Side-chain swaps in a minibinder against a SiaC family protein

The target was a SiaC family regulatory phosphoprotein domain-containing protein from Bacteroidota: MENLHLEGSAKTPSIHFDAISGKLELKGRSIPENSVEFYKPLNDWIDAYGKEPIAETSVDVKLEYFNTSSSKCILDLFKKLEAISGSKTNVTVNWYFEEDDEDMEEAGQDYQAIISLPFKIIEVEEI

The starting design was a 64-residue minibinder: GPITKREAFESIYFLKDRLRDKYGKDNEKVITIIKTLRSLVAASPANYKIVYETAESILKALAQ

In silico complex, binder last:
């Protein structure tokens, strides 16, 4: 299946989903005008990928910021990743936050508490 | 069926978003209530239902 690549903008993160390596990355800022519309291709890609995934799937979330509508879409994305995890693939989430960004650290901890996937919260100097 | 840990934490998450949107993220009462509800869920499964119902009640009040 084809990889998903979306170029980042001031309002939307860059997206790099690679079915061959099993590496899924979101990076940047997520304040789209229509969050449901922005995240739909990501959800559709994960549904298709989950039919024949690679054995190990790693998800890197490197978000500097996201708005409230994105926060719900991100939760739904994680629920979809949770649904594909199991006998065909092991999904791990890596949530990155900048040093001293307590809001982003808290957000990662919130998702970690809700979602049953292996979920690492990783401090970095800069996203 | 009974309220799960996931449902309790999820209800707190949505309450936090709504309260911060309305009152600001630095509001001391908002910080305190979210911290308290999280602590109750973490302390015992016996608290899942009351936390869930409390969060949902506040969310309903905010929607009016």
């Amino acid at each position: 299946m084809e990889n998903l690549h979306l170029e980042g903008s001031a309002k939307t993160p860059s997206i790099h989903f690679d079915a061959i390596s099993g590496k899924l990355e979101l990076k940047g800022r997520s304040i789209p005008e229509n969050s449901v519309e922005f995240y739909k291709p990501l959800n559709d890609w994960i549904d298709a990928y989950g039919k024949e995934p690679i054995a190990e799937t790693s998800v890197d979330v490197k978000l500097e910021y996201f708005n409230t509508s994105s926060s719900k879409c991100i939760l739904d994305l994680f629920k979809k990743l949770e649904a594909i995890s199991g006998s065909k693939t092991n999904v791990t989430v890596n949530w990155y936050f900048e040093e001293d960004d307590e809001d982003m650290e808290e957000a990662g901890q919130d998702y970690q508490a809700i979602i049953s996937l292996p979920f690492k919260i990783i401090e970095v100097e800069e996203i | 069926g009974p309220i799960t840990k996931r449902e309790a934490f999820e209800s707190i998450y949505f309450l936090k978003d709504r309260l911060r949107d309305k009152y600001g993220k630095d509001n001391e009462k908002v910080i305190t209530i979210i911290k308290t509800l999280r602590s109750l869920v973490a302390a015992s499964p016996a608290n899942y239902k009351i936390v869930y119902e409390t969060a949902e009640s506040i969310l309903k009040a905010l929607a009016q």

The target site was mostly helical. It offered hydrophobic surface at L75, Y111, A113 and I114, hydroxyl groups at T68 and S71, positive charges at K72 and K79, and negative charges at E82, D103, E106 and D110. All structures and binding outcomes here were predicted by a model, not measured. Each step changed the binder and was compared with the best design so far.

Step 1, F9Y in the binder's first helix, left computed binding about the same. Either ring rested against target A113, and the added hydroxyl found no partner, so F9 stayed.

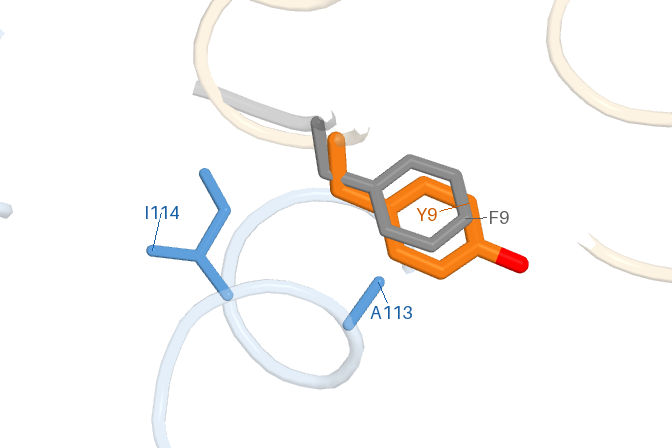
F9Y is shown beside target A113 and I114, with the old side chain gray, the new one orange and target residues blue. The close-ups each come from a single predicted structure, whose polar contacts are dashed; the text goes by what most predictions agree on, which may be fewer bonds.

Step 2, E10R in the same helix, was predicted to impair binding. E10 had lain against target L75 and formed a salt bridge with K79. The model could not place the variant reliably, but arginine probably turned that attraction into repulsion.

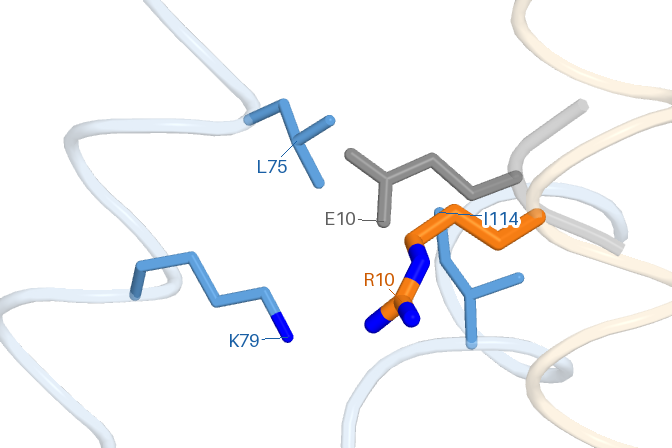
E10R is shown with target L75, K79 and I114.

Step 3, R6F, a turn earlier, ranked worse. R6 had paired with target E82 while lying close to the like charge of K79. The variant's position was uncertain, but losing the salt bridge plausibly cost more than relieving the repulsion returned.

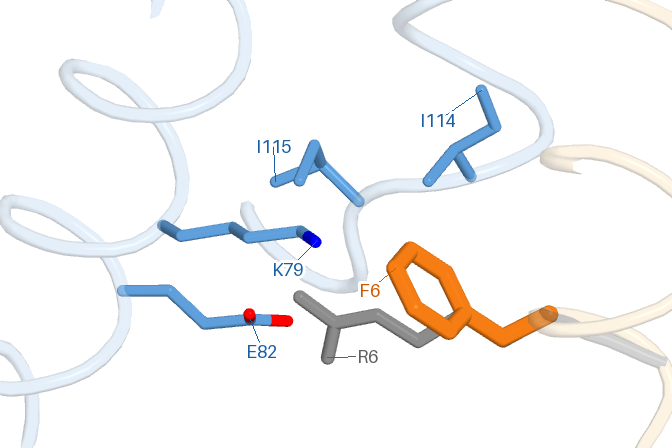
R6F is overlaid on the earlier pose near target K79, E82 and I114.

Step 4 combined E10L, F14Q and R38H for a predicted loss. The swaps removed the acid facing target K79, the ring against K72, and a second-helix arginine that bridged E106 and D110. No dependable structure emerged, and any of these changes could have been responsible.

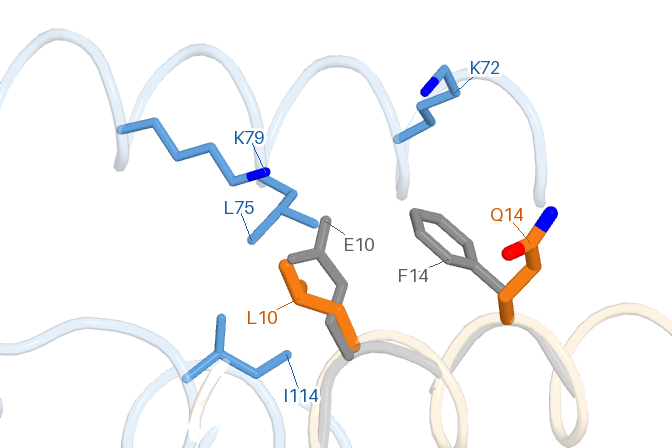
E10L and F14Q are overlaid on the earlier pose near target K72, L75 and K79.

Step 5, Y13K in the first helix, made the design less likely to bind, by the model. Y13 had hydrogen-bonded to target S71 and Y111 and also pressed against D110 and I114. The lysine's placement was unresolved, though a charged tip would presumably be costly to bury on this partly hydrophobic surface.

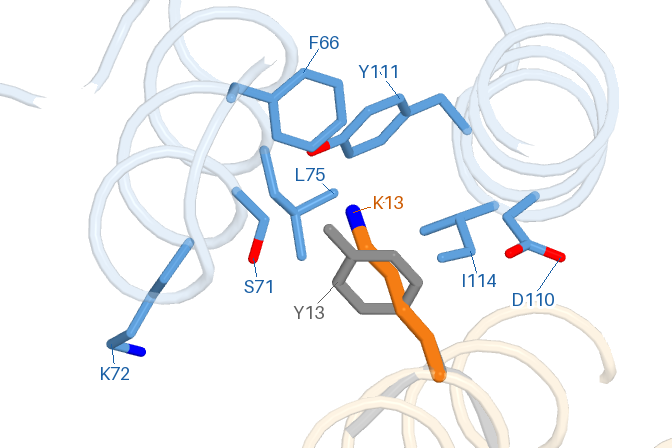
Y13K is overlaid on the earlier pose among target S71, L75, D110, Y111 and I114.

Step 6, Y13M, brought a large predicted gain. Methionine gave up the tyrosine's hydrogen bonds, kept contact with target D110, Y111 and I114, and reached L75. A flexible, nonpolar chain apparently fitted here better than either a rigid ring or a flexible but charged lysine. This became the best design so far.

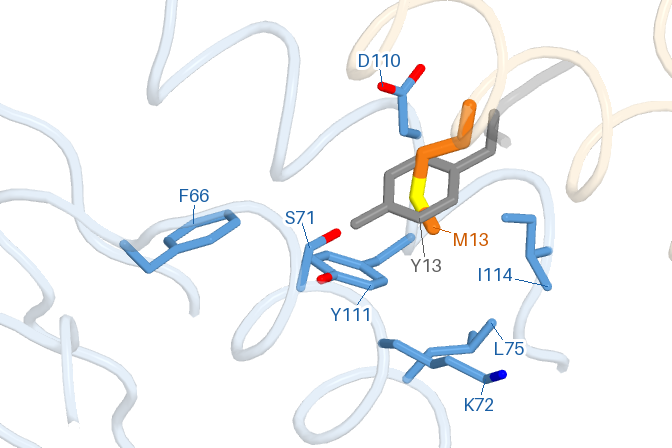
Y13M is shown among target S71, L75, D110, Y111 and I114.

In step 7, R6H, M13Y and R38A sent computed binding sharply down. The variant, which had no trustworthy pose, restored the tyrosine and removed the arginines paired with target E82, E106 and D110. Step 6 suggests that the tyrosine contributed, but each swap's share is unknown.

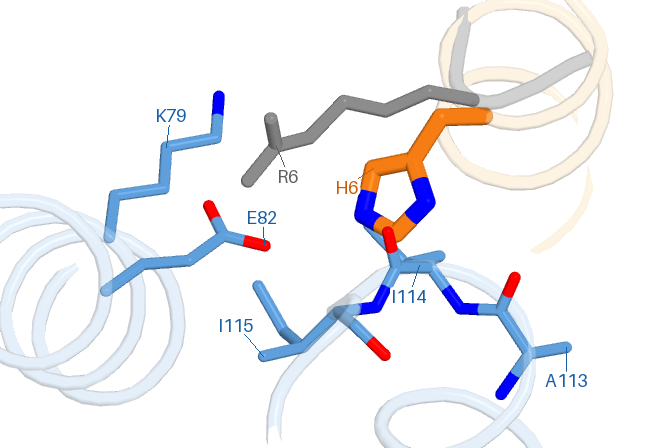
R6H is overlaid on the earlier pose near target K79, E82 and I114.

Step 8 introduced F9L, R20H and Y23F, all in the first helix, and was predicted to improve binding. L9 touched target I114 as well as A113. H20 lost the salt bridge to target E106, which binder K16 picked up, and binder K25 went from pairing with target D103 to simply resting against it. Neither ring at position 23 held a lasting target contact. Better leucine packing is a plausible cause, though it was not tested alone. All three swaps were carried forward.

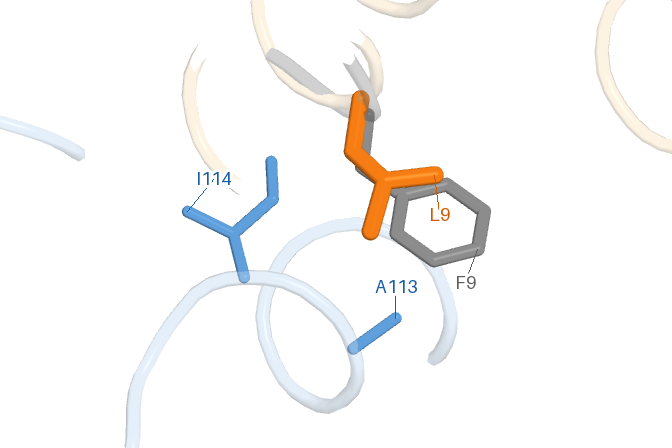
F9L is shown beside target A113 and I114.

Step 9, R6E, ranked far worse. R6 had formed a salt bridge with target E82 and a hydrogen bond to the backbone of I114. Glutamate still touched I114 but made neither bond, and its charge probably opposed E82. Binder E10, M13 and D17 also lost some packing, suggesting a disturbance along the helix.

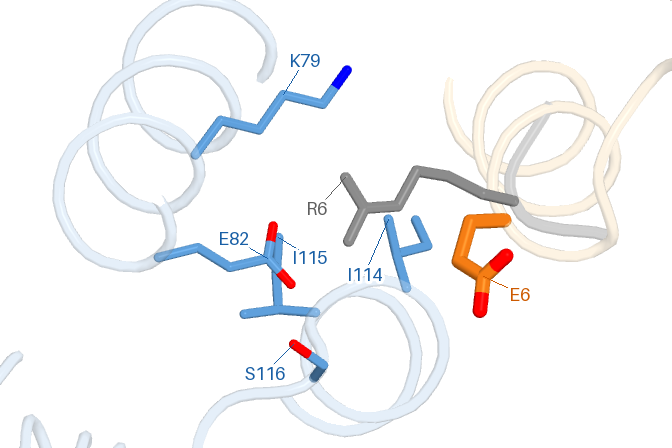
R6E is shown with target K79, E82 and I114.

Step 10, with L9M, E10K and D17G, gave a large predicted loss. The model settled on no reliable arrangement. Lysine would have faced the like charge of target K79, while glycine removed the side chain that met T68 and S71 and may have loosened the helix. The effect of replacing L9 could not be separated from these.

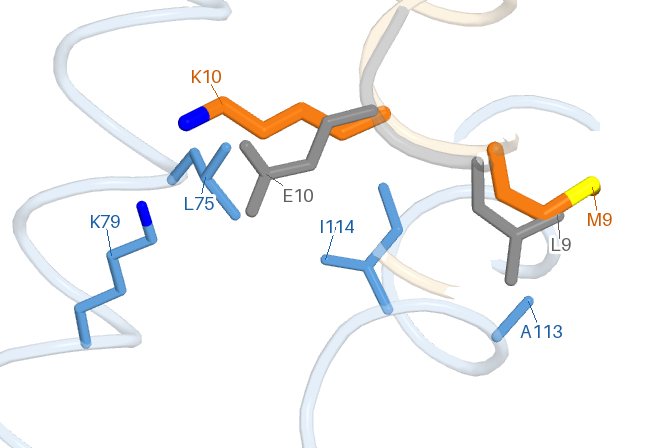
E10K and L9M are shown with target L75, K79, A113 and I114.

In step 11, H20R, computed binding went up. Where histidine had no stable partner, the longer, positively charged arginine bridged target D103 and E106. Binder K25 regained its salt bridge to D103, while K16 let go of E106. This reversal suggests that step 8 had gained despite R20H. The best design so far now carried L9, M13 and F23, with R20 restored.

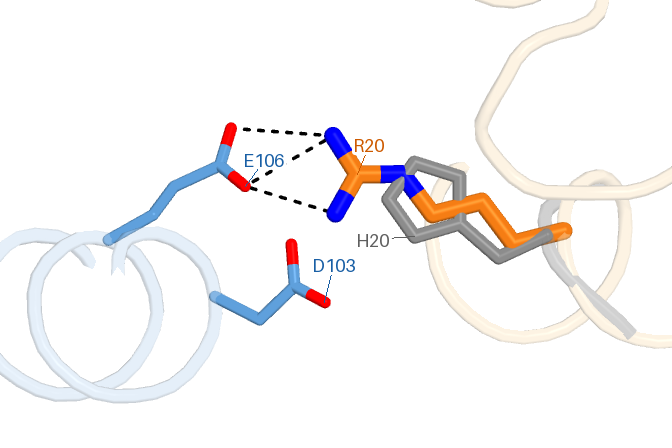
H20R is shown with target D103 and E106.

Step 12, R18D in the first helix, ranked about the same and was not kept. Both side chains only grazed target T68, which may explain why even a charge reversal mattered so little.

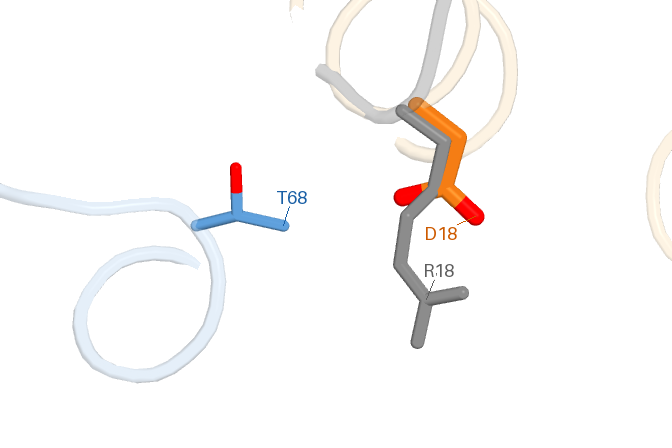
R18D is shown beside target T68.

Step 13 joined R6Y, K16L and R20K, leaving the design far less likely to bind, by the model. The original residues had all paired with target acids: R6 with E82, K16 with D110, and R20 with D103 and E106. Only position 20 remained positive, so weaker charge pairing is a reasonable inference, although the variant's pose was uncertain.

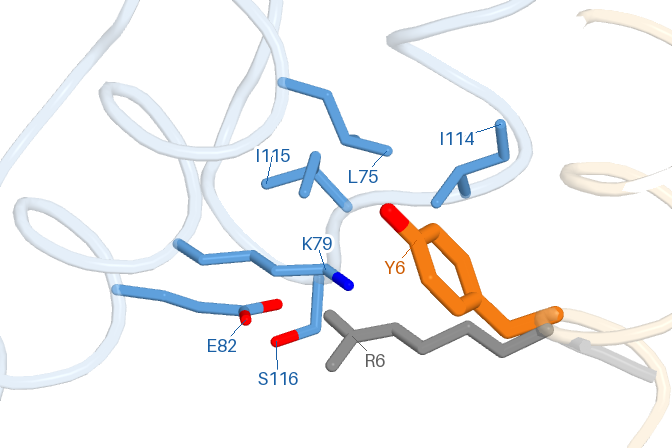
R6Y is overlaid on the earlier pose near target K79, E82 and I114.

Step 14, with M13F, D17Q and D21R, produced a predicted loss. F13 touched target S71 instead of L75, much as tyrosine had. Q17 kept the hydrogen bond to S71 but no longer leaned on T68, and R21 lost the hydrogen bond that D21 had made to T68. Larger side chains may have fitted this stretch poorly, but none was tested separately.

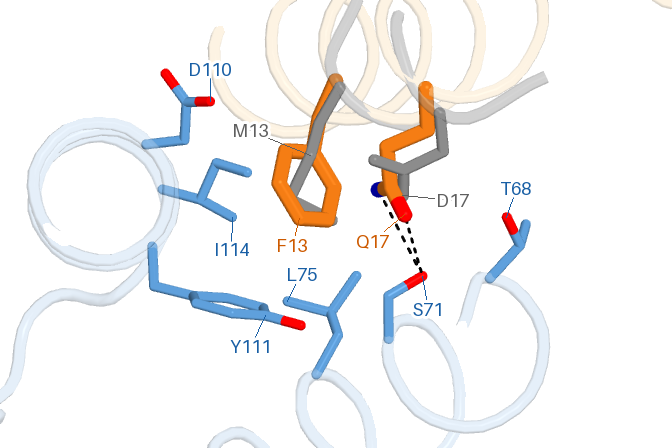
M13F and D17Q are shown among target T68, S71, L75, Y111 and I114.

In step 15, F14E, K16N and D17N were predicted to impair binding greatly. F14 had covered target K72 and L75, whereas glutamate made no sustained contact, even with that lysine nearby. The short, neutral N16 lost the salt bridge to target D110. N17 preserved the aspartate's contacts, making the other two swaps the likelier causes.

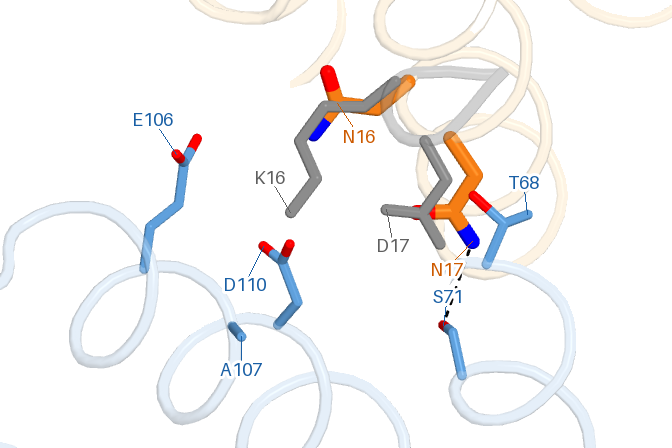
D17N and K16N are shown with target T68, S71, E106 and D110.

Step 16 combined E10R, D17N and R20M and ranked far worse. R10 still lay against target L75 and I114 but could not pair with K79, and M20 left D103 and E106 behind. N17 held its bond to target S71 but slipped off T68. Binder R6 also lost its salt bridge and L9 its packing, so the damage seemed to spread beyond the swapped positions.

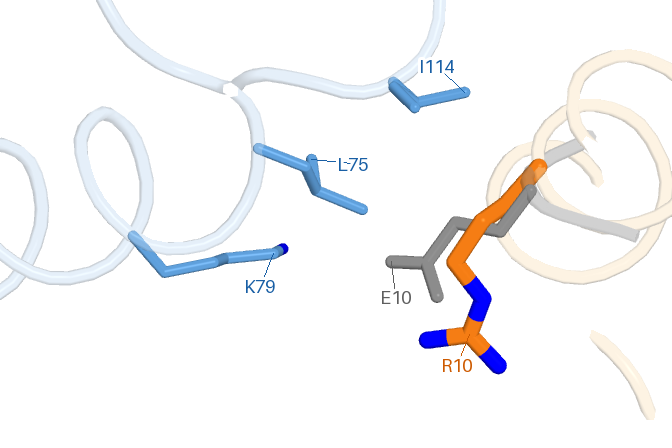
E10R is shown beside target L75, K79 and I114.

With step 17, K16R, computed binding went down. Lysine had paired with target D110, but arginine turned to D103 and E106, and binder R20 lost its bridge to E106. The two arginines appeared to compete for the same acids, showing how a swap that preserves charge can still rearrange a network.

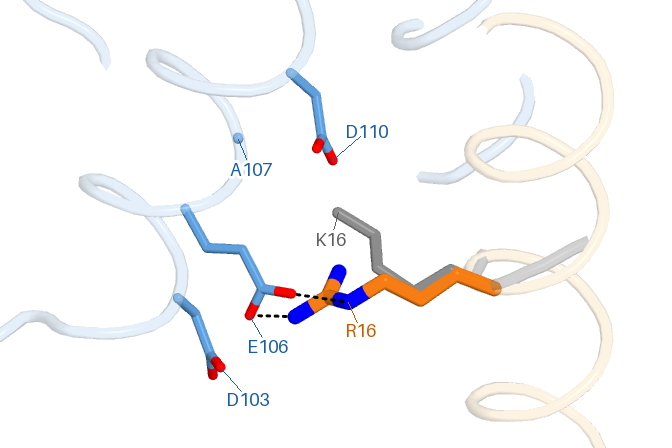
K16R is shown with target D103, E106 and D110.

The best design overall came from step 11 and differed from the start by F9L, Y13M and Y23F. It ranked far better than the starting design, and its interface was modelled with confidence.

Its sequence was: GPITKREALESIMFLKDRLRDKFGKDNEKVITIIKTLRSLVAASPANYKIVYETAESILKALAQ

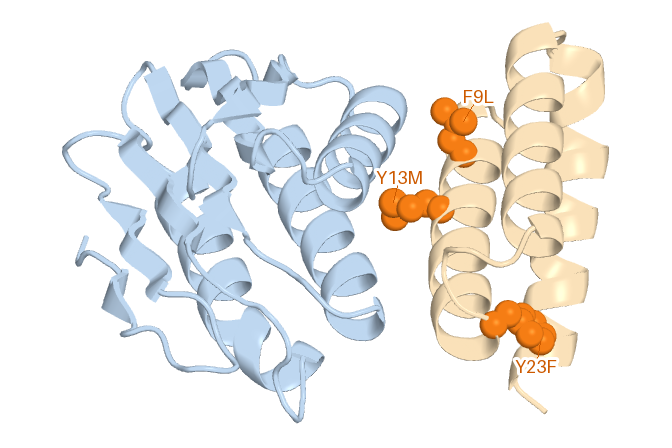
The whole final complex is shown with the target pale blue, the binder pale orange and the side chains changed by F9L, Y13M and Y23F as orange spheres.

Against this target, the predictions favored a binder whose first helix carried a hydrophobic center. The clearest preference was for flexible, nonpolar methionine at position 13, against target L75, Y111 and I114. Beside it, the favored design had leucine at 9 against target A113 and I114, and phenylalanine at 14 against K72 and L75. Short polar side chains at 17 and 21 bonded to target S71 and T68. Support for these four neighbors came from contacts and combined swaps, so it was less direct.

Around that center, the predictions favored matched charges: binder R6 with target E82 and the I114 backbone, E10 with target K79, K16 with target D110, and R20 with target D103 and E106. Binder K25 in the loop and R38 in the second helix helped cover the same acidic stretch. The changes to avoid, by the model, were charge reversal at 6 or 10, a ring at 6, tyrosine or lysine at 13, histidine at 20, and arginine at 16 beside R20.